# Fitting a nanobody to a strand and helix of a DUF503 protein

The site on this DUF503 domain-containing protein from Actinomycetota poses a problem of mixed chemistry. A strand, a helix and nearby loops set charged side chains among nonpolar ones, so a binder must cover hydrophobic surface without leaving buried polar groups unpaired.

Target sequence: MYTATAVFDLLLPGDSRSLKAKRSYVRPIVAALRRFDVSAAEVGALDLHGRAEIGVAVVAAEAAHAGEVLDSCERLMAGRPEVELLSVRRRWYGDDD

Starting nanobody: EVQLVESGGGLVQPGGSLRLSCAASGFDFKNAVMSWVRQAPGKGLEWVATIGPEGIIIDYVDSVKGRFTISRDNAKKSLYLQMNSLRAEDTAVYYCAKGKTHFRYFEYRGQGTLVTVSS

Predicted starting complex, target first:
Amino acid sequence: MYTATAVFDLLLPGDSRSLKAKRSYVRPIVAALRRFDVSAAEVGALDLHGRAEIGVAVVAAEAAHAGEVLDSCERLMAGRPEVELLSVRRRWYGDDD
Amino acid sequence: EVQLVESGGGLVQPGGSLRLSCAASGFDFKNAVMSWVRQAPGKGLEWVATIGPEGIIIDYVDSVKGRFTISRDNAKKSLYLQMNSLRAEDTAVYYCAKGKTHFRYFEYRGQGTLVTVSS
């Protein structure tokens, strides 16, 4: 069993000047990621209105499949015109002995 | 502190080639999304190319597709742009930058390297 995670570091538009305004950008992003059958949530920069860190997690029988799912998530995040993708941090967890 | 230093620019004839380099320091380069942007004389900034940390996301502006290749070396904290089949309209100052589309949300770019394509 393989578990993989990614954290997407986002810069939000300049009109994101409150946590309420930020949620209007973050909620659709999280919903779109969940369509890849991942667990998705905002996981960092929670008190900043101009930034968001969005985390995803996936489990798979094969490491390559988990990687393909994260690749799809990264392509989705990179293609969104309303936010700027600044970094992607991946972690891998194997069930190895 | 964040530093980005571009190099490799110069004068080249149309159809020629140049390879630009960007040395990065002061941030987590291996996880950063990196781009090249350019500014022609008297023009605004134009996005050229973007590469994700693992090279999975690679994208180019239509005018350079098939001629330019973006790459990175995470061990050397370096970003590259191979420019082939250069044209006069490629004449610009080239900047490396953190992020994809950058200029309105972005404060990290280098000082630039000049590419002049002329007979």
């Amino acid at each position: 069993m393989y578990t993989a995670t990614a954290v997407f570091d986002l810069l939000l538009p300049g009109d994101s000047r409150s946590l309420k305004a930020k949620r209007s950008y973050v909620r659709p992003i999280v919903a779109a990621l969940r369509r890849f059958d991942v667990s998705a949530a905002e996981v960092g920069a929670l008190d900043l209105h101009g930034r968001a860190e969005i985390g995803v997690a996936v489990v798979a029988a094969e490491a390559a499949h988990a990687g393909e799912v994260l690749d799809s998530c990264e392509r989705l995040m990179a293609g969104r015109p309303e936010v700027e993708l600044l970094s992607v941090r991946r972690r891998w967890y194997g069930d190895d002995d | 502190e964040v530093q980005l230093v571009e190099s490799g620019g110069g004068l080249v004839q149309p159809g020629g080639s140049l390879r630009l380099s960007c040395a990065a320091s002061g941030f987590d380069f291996k996880n950063a999304v990196m781009s090249w942007v350019r500014q022609a004389p008297g023009k605004g900034l134009e996005w050229v190319a973007t590469i994700g940390p693992e090279g999975i996301i690679i994208d180019y502006v239509d005018s350079v597709k098939g001629r330019f290749t973006i790459s990175r070396d995470n061990a050397k904290k370096s970003l590259y742009l191979q420019m082939n089949s250069l044209r006069a309209e490629d004449t610009a100052v080239y900047y490396c930058a953190k992020g994809k589309t950058h200029f309105r949300y972005f404060e990290y770019r280098g000082q630039g390297t000049l590419v002049t394509v002329s007979s």

All structures and binding outcomes here are predictions from a modeled interface, not measurements. Residues are numbered sequentially along each chain, without an antibody scheme. Each variant is compared with the template, the best design up to that point.

## CDR2 and CDR3 across the site

Variant 1, P53K/Y105R, is expected to be a weaker binder. In the template, binder P53 rests against target V88, and binder Y105 against target L11. Both edits put a charge beside a nonpolar side chain, but the variant has no reliable pose, and their effects cannot be separated.

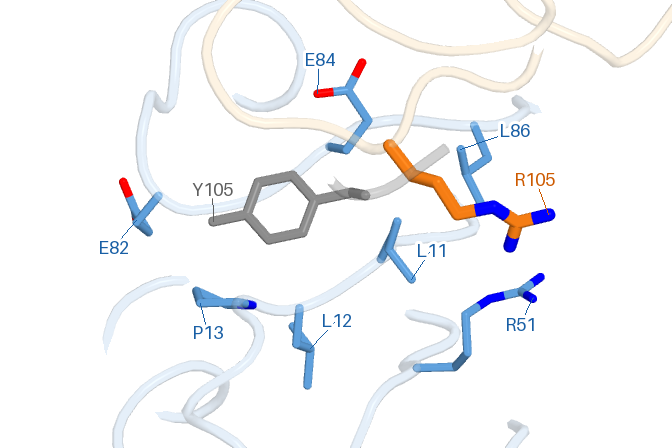
Y105R is overlaid on the template's pose near target L11 and L86, with the old side chain gray, the new one orange and target residues blue. These views use one predicted model apiece and draw its polar contacts as dashes; the text goes by what most predictions agree on, which may be fewer bonds.

With K98M/G99Y in variant 2, predicted affinity decreases. Binder K98 originally lies against target L86, while binder G99 grazes target L85 and L86. A tyrosine may not fit where glycine sits, although the new complex is too uncertain to show this.

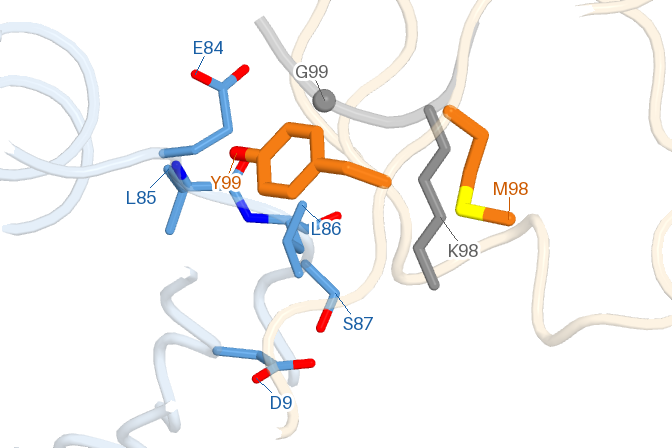
K98M/G99Y is overlaid on the template's pose beside target E84, L85 and L86.

Variant 3, I57D/K98I, also lowers predicted affinity. The template's I57 covers E74, R75 and A78 on the target helix. Aspartate would shrink that nonpolar cover and bring like charge near target E74, but no dependable pose emerges, and the loss of binder K98 could also contribute.

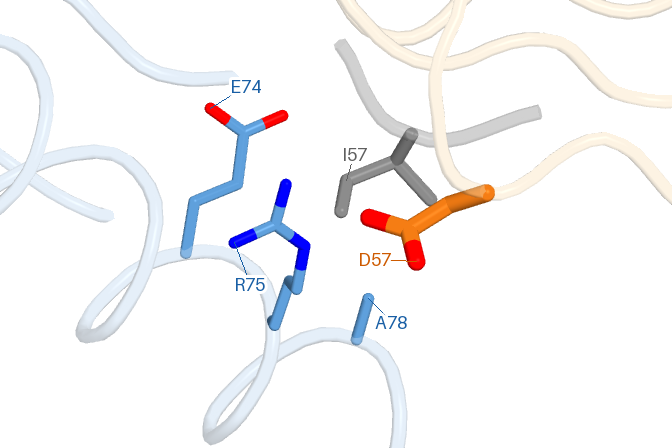
I57D is shown with target E74, R75 and A78.

Variant 4 carries E54Y/Y105R and is expected to be a much stronger binder. Binder E54 only brushes target R90, whereas Y54 lies against target V88 and R90 and hydrogen-bonds to their backbone. Binder R105 retains the contact with target L11. Elsewhere, binder I56 gains target E74, binder I57 loses target R75, and binder T101 loses its hydrogen bond to target E84. The new tyrosine contacts are a plausible cause, though this pair of edits isolates neither. Both enter the template.

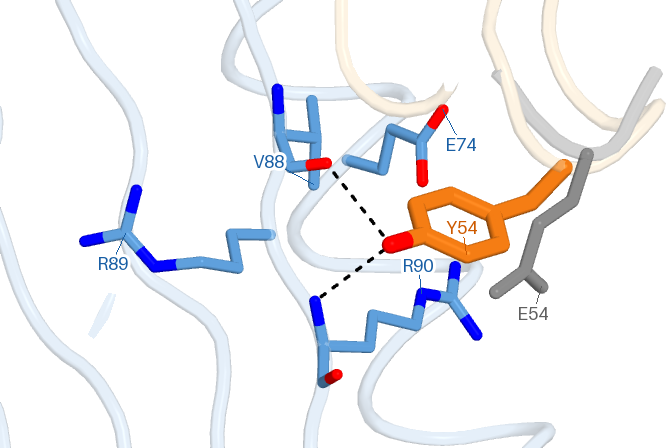
E54Y is shown with target V88, R89 and R90.

T101L, in variant 5, leaves predicted affinity about the same. Binder T101 hardly meets target E84, while L101 hydrogen-bonds to it through the binder backbone. That bond brings no clear net benefit here, and the template keeps threonine.

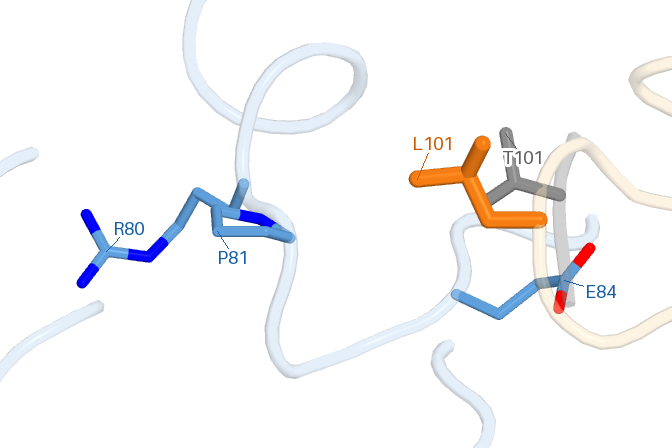
T101L is shown with target R80, P81 and E84.

## CDR2 between strand and helix

Variant 6 makes the single edit Y54R, and predicted affinity falls sharply. Arginine still touches target R90, but sets like charges together and gives up the backbone hydrogen bonds and the contact with target V88. Binder K100 also loses its bond to the backbone of target A78, and new CDR3 contacts with target E84 and L11 apparently do not compensate.

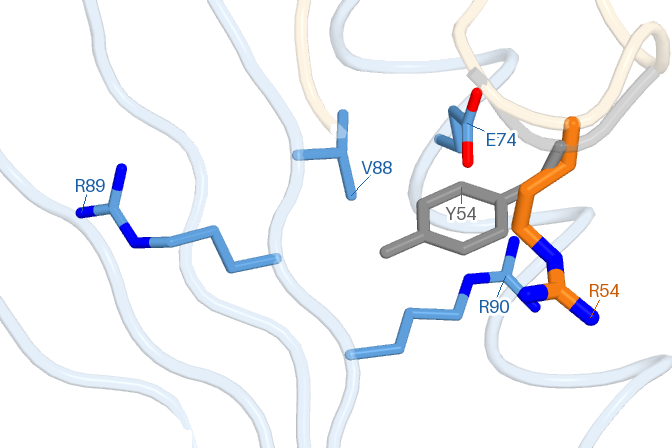
Y54R is shown with target E74, V88 and R90.

I57V makes variant 7 a weaker binder in the prediction. Valine keeps isoleucine's contacts with target E74 and A78 and even adds R75, so the contacts alone do not explain the decrease. The smaller side chain may fill the space against the helix less fully.

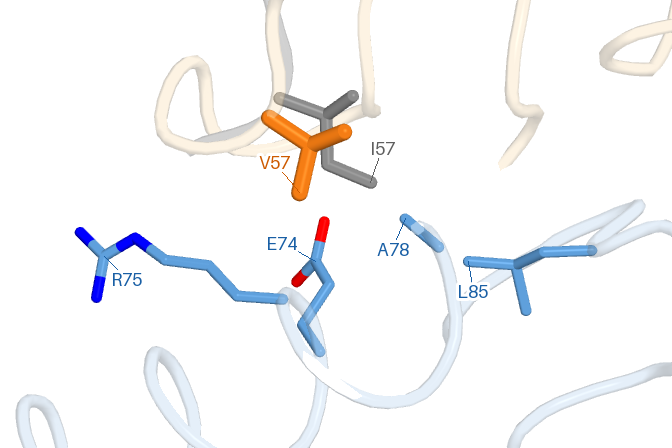
I57V is shown with target E74, R75, A78 and L85.

For variant 8, Y54Q, predicted affinity decreases greatly. Glutamine merely skims target R90 and reproduces none of tyrosine's bonds to the strand. Since glutamine is neutral, repulsion is unlikely to be the whole explanation for Y54R. Both results point to the loss of a broad ring that combines packing with hydrogen bonding.

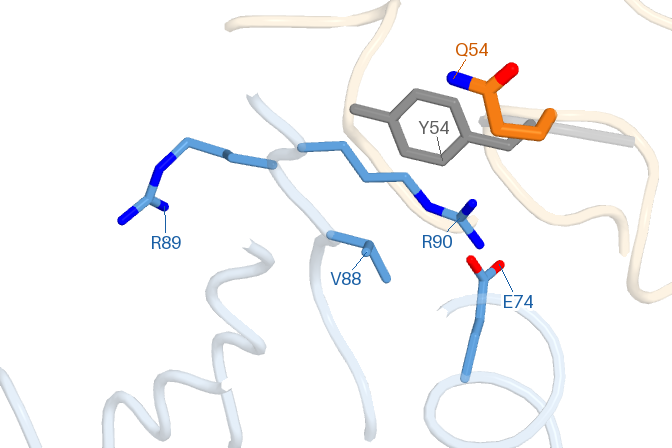
Y54Q is shown with target V88, R89 and R90.

Variant 9, I56N, is expected to bind far more weakly. Binder I56 spans target D71, E74 and R75, and asparagine exchanges that packing for a hydrogen bond to D71. The pose shifts, separating binder I57 from target A78 and breaking the bond from binder Y54 to target V88. Charged residues have nonpolar carbons too, and covering them seems to matter more here than pairing with their tips.

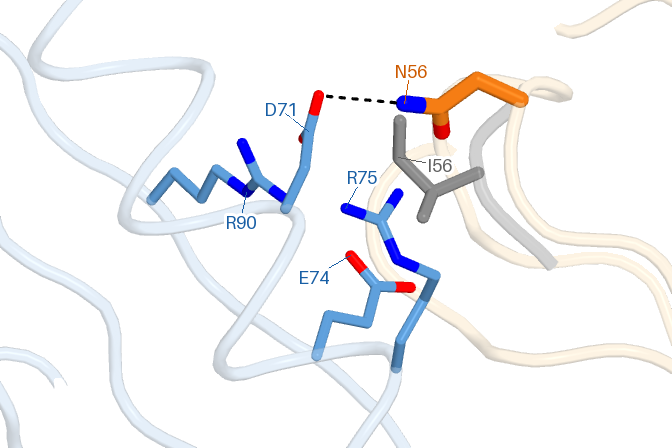
I56N is shown with target D71, E74 and R75.

## The loops along the target strand

In variant 10, N31Y/F103L increases predicted affinity. Binder Y31, like N31, pairs its backbone with that of target V88 and lies against target V88 and R89. Binder L103, like F103, only grazes target E84. These unchanged contacts do not reveal which edit helps, and both are carried forward.

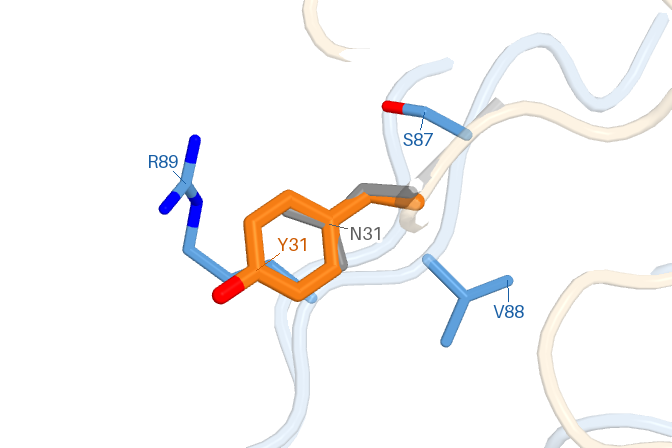
N31Y is shown with target S87, V88 and R89.

Variant 11, D28G/Y31F, is expected to be a weaker binder. Glycine removes the salt bridge between binder D28 and target R89. Binder F31 preserves the backbone pairing and the contact with R89 but no longer nestles against target V88. Either loss could account for the decrease.

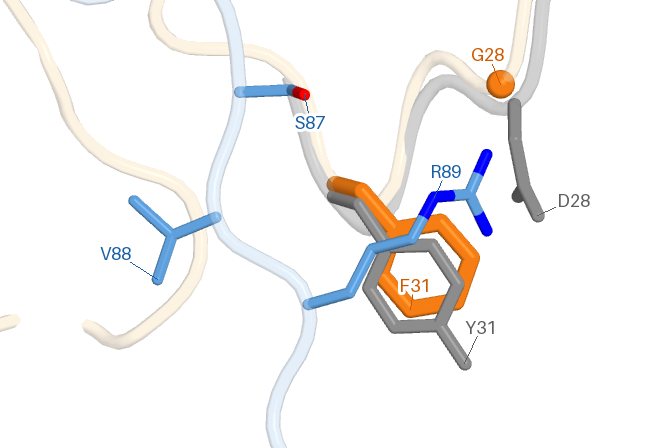
D28G/Y31F is shown with target S87, V88 and R89.

With Y54S/R104H, variant 12 shows a large drop in predicted affinity. Serine, probably too short to reach the strand, makes no lasting target contact, while binder position 104 goes from no steady contact to brushing target E84. Binder Y31, I56 and I57 each lose some packing. The pattern fits the earlier replacements of Y54, although R104H may contribute.

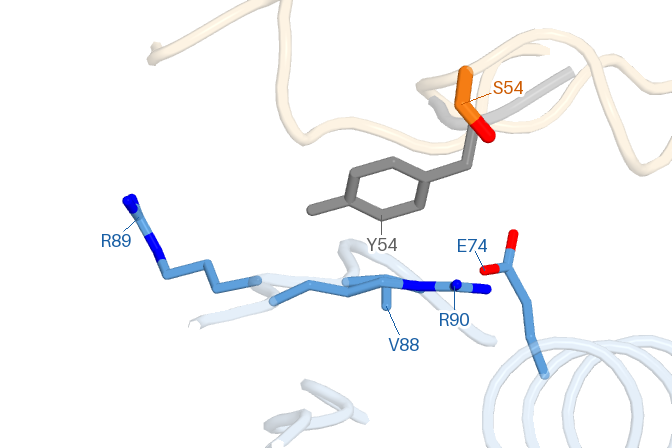
Y54S is shown with target V88, R89 and R90.

Variant 13 applies T101L to the current template, and predicted affinity increases greatly. As before, a glancing contact with target E84 becomes a hydrogen bond from the binder backbone. This time the backbone of binder K100 also bonds to E84, giving up target A78 and L85, and binder L103 settles against target L11 and L12. The edit joins the template.

This variant differs from variant 5 only by N31Y/F103L, so the value of T101L depends on its background. A reasonable inference is that leucines at binder positions 101 and 103 together favor a loop shape that directs backbone NH groups toward the target carboxylate.

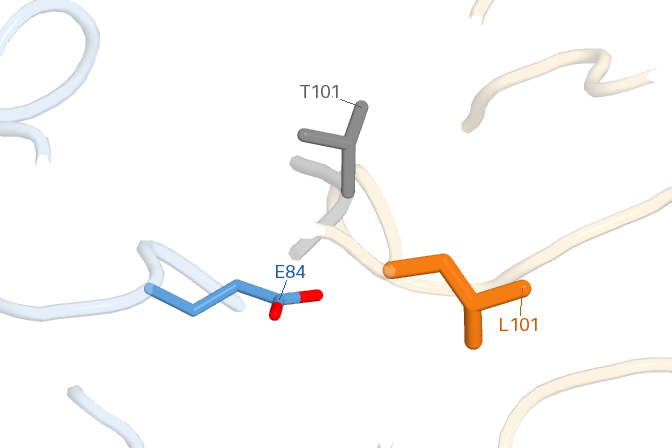
T101L is shown with target E84.

Variant 14, Y54M/R105L, is expected to be a much weaker binder. Methionine touches target R90 but loses V88 and the backbone bonds, and binder L105 no longer holds target L11. Packing by binder I56, I57 and K98 also recedes. Flexible nonpolar bulk seems a poor substitute for tyrosine, though the cost cannot be divided between the edits.

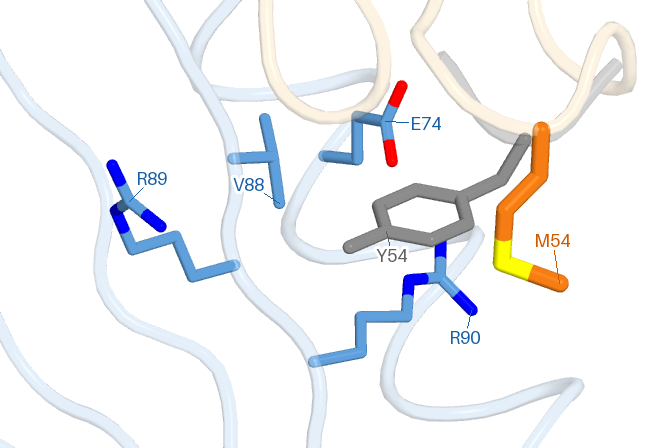
Y54M is shown with target E74, V88 and R90.

V33Y, in variant 15, reduces predicted affinity steeply. Binder V33 sits against target L85 and L86 and pairs with the L86 backbone. Tyrosine keeps that pairing and the L85 contact, reaches target V88 and hydrogen-bonds to target E74, but neither it nor binder K98 now packs against L86. Binder K100 also leaves target E84 for A78 and L85. The larger ring probably disturbs the surrounding fit by more than its new contacts repay.

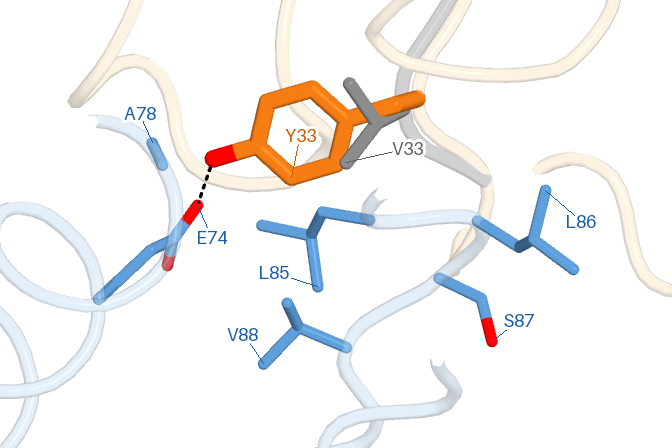
V33Y is shown with target E74, L85, L86 and V88.

Variant 16 combines Y54R/L103S and is predicted to bind far more weakly. In the template, binder Y54 holds target V88 and R90, while binder L103 nests among target L11, L12, P13, V83 and E84, its backbone bonded to E84. Serine would probably underfill that pocket, but there is no trustworthy pose, and Y54R was already costly on its own.

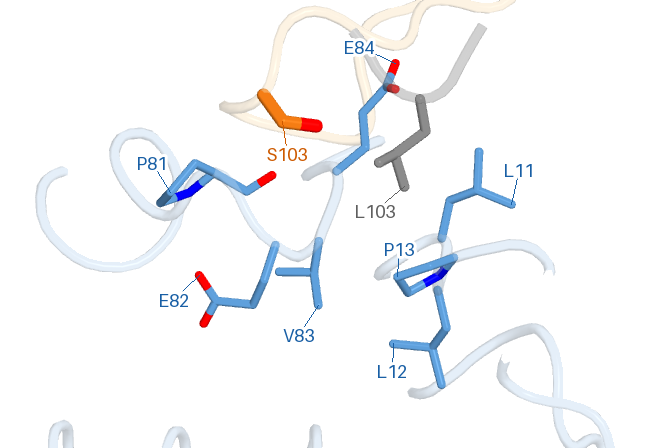
L103S is overlaid on the template's pose among target L11, L12, P13, V83 and E84.

## The whole interface

The best design is variant 13, which carries N31Y/E54Y/T101L/F103L/Y105R. Its interface is modeled with confidence, and it is expected to be a much stronger binder than the starting nanobody.

Final sequence: EVQLVESGGGLVQPGGSLRLSCAASGFDFKYAVMSWVRQAPGKGLEWVATIGPYGIIIDYVDSVKGRFTISRDNAKKSLYLQMNSLRAEDTAVYYCAKGKLHLRRFEYRGQGTLVTVSS

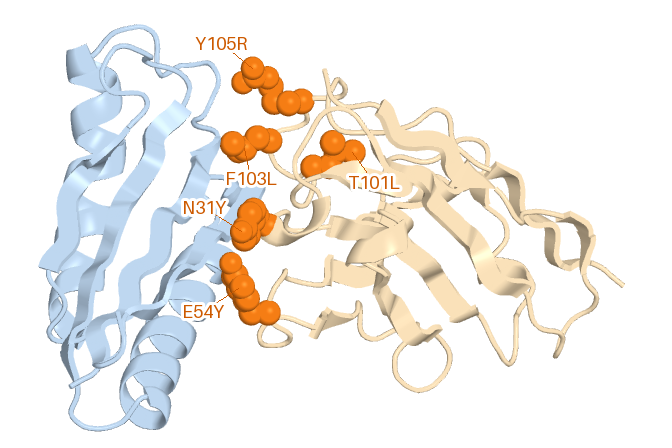
The final complex shows the target in pale blue and the binder in pale orange, with side chains that differ from the start as orange spheres.

Along the target strand, the predictions favor backbone hydrogen bonds supported by closely fitted side chains. The clearest preference is tyrosine at binder position 54, against target V88 and R90. Binder position 33 suits a compact valine beside target L85 and L86. Binder Y31 and an acidic D28 engage target R89, although neither is tested alone.

On the target helix, the predictions favor isoleucine at binder positions 56 and 57 despite the charged surroundings. In CDR3 they favor L101 in the presence of L103, with the loop backbone bonded to target E84 and L103 tucked beside target L11 and L12. Binder H102 and Y108 add hydrogen bonds and packing but are never varied.

The edits to avoid are those that replace binder Y54, make position 56 polar, shorten position 57 or put a bulky ring at position 33. An added hydrogen bond does not ensure higher predicted affinity, particularly when it costs nonpolar packing nearby.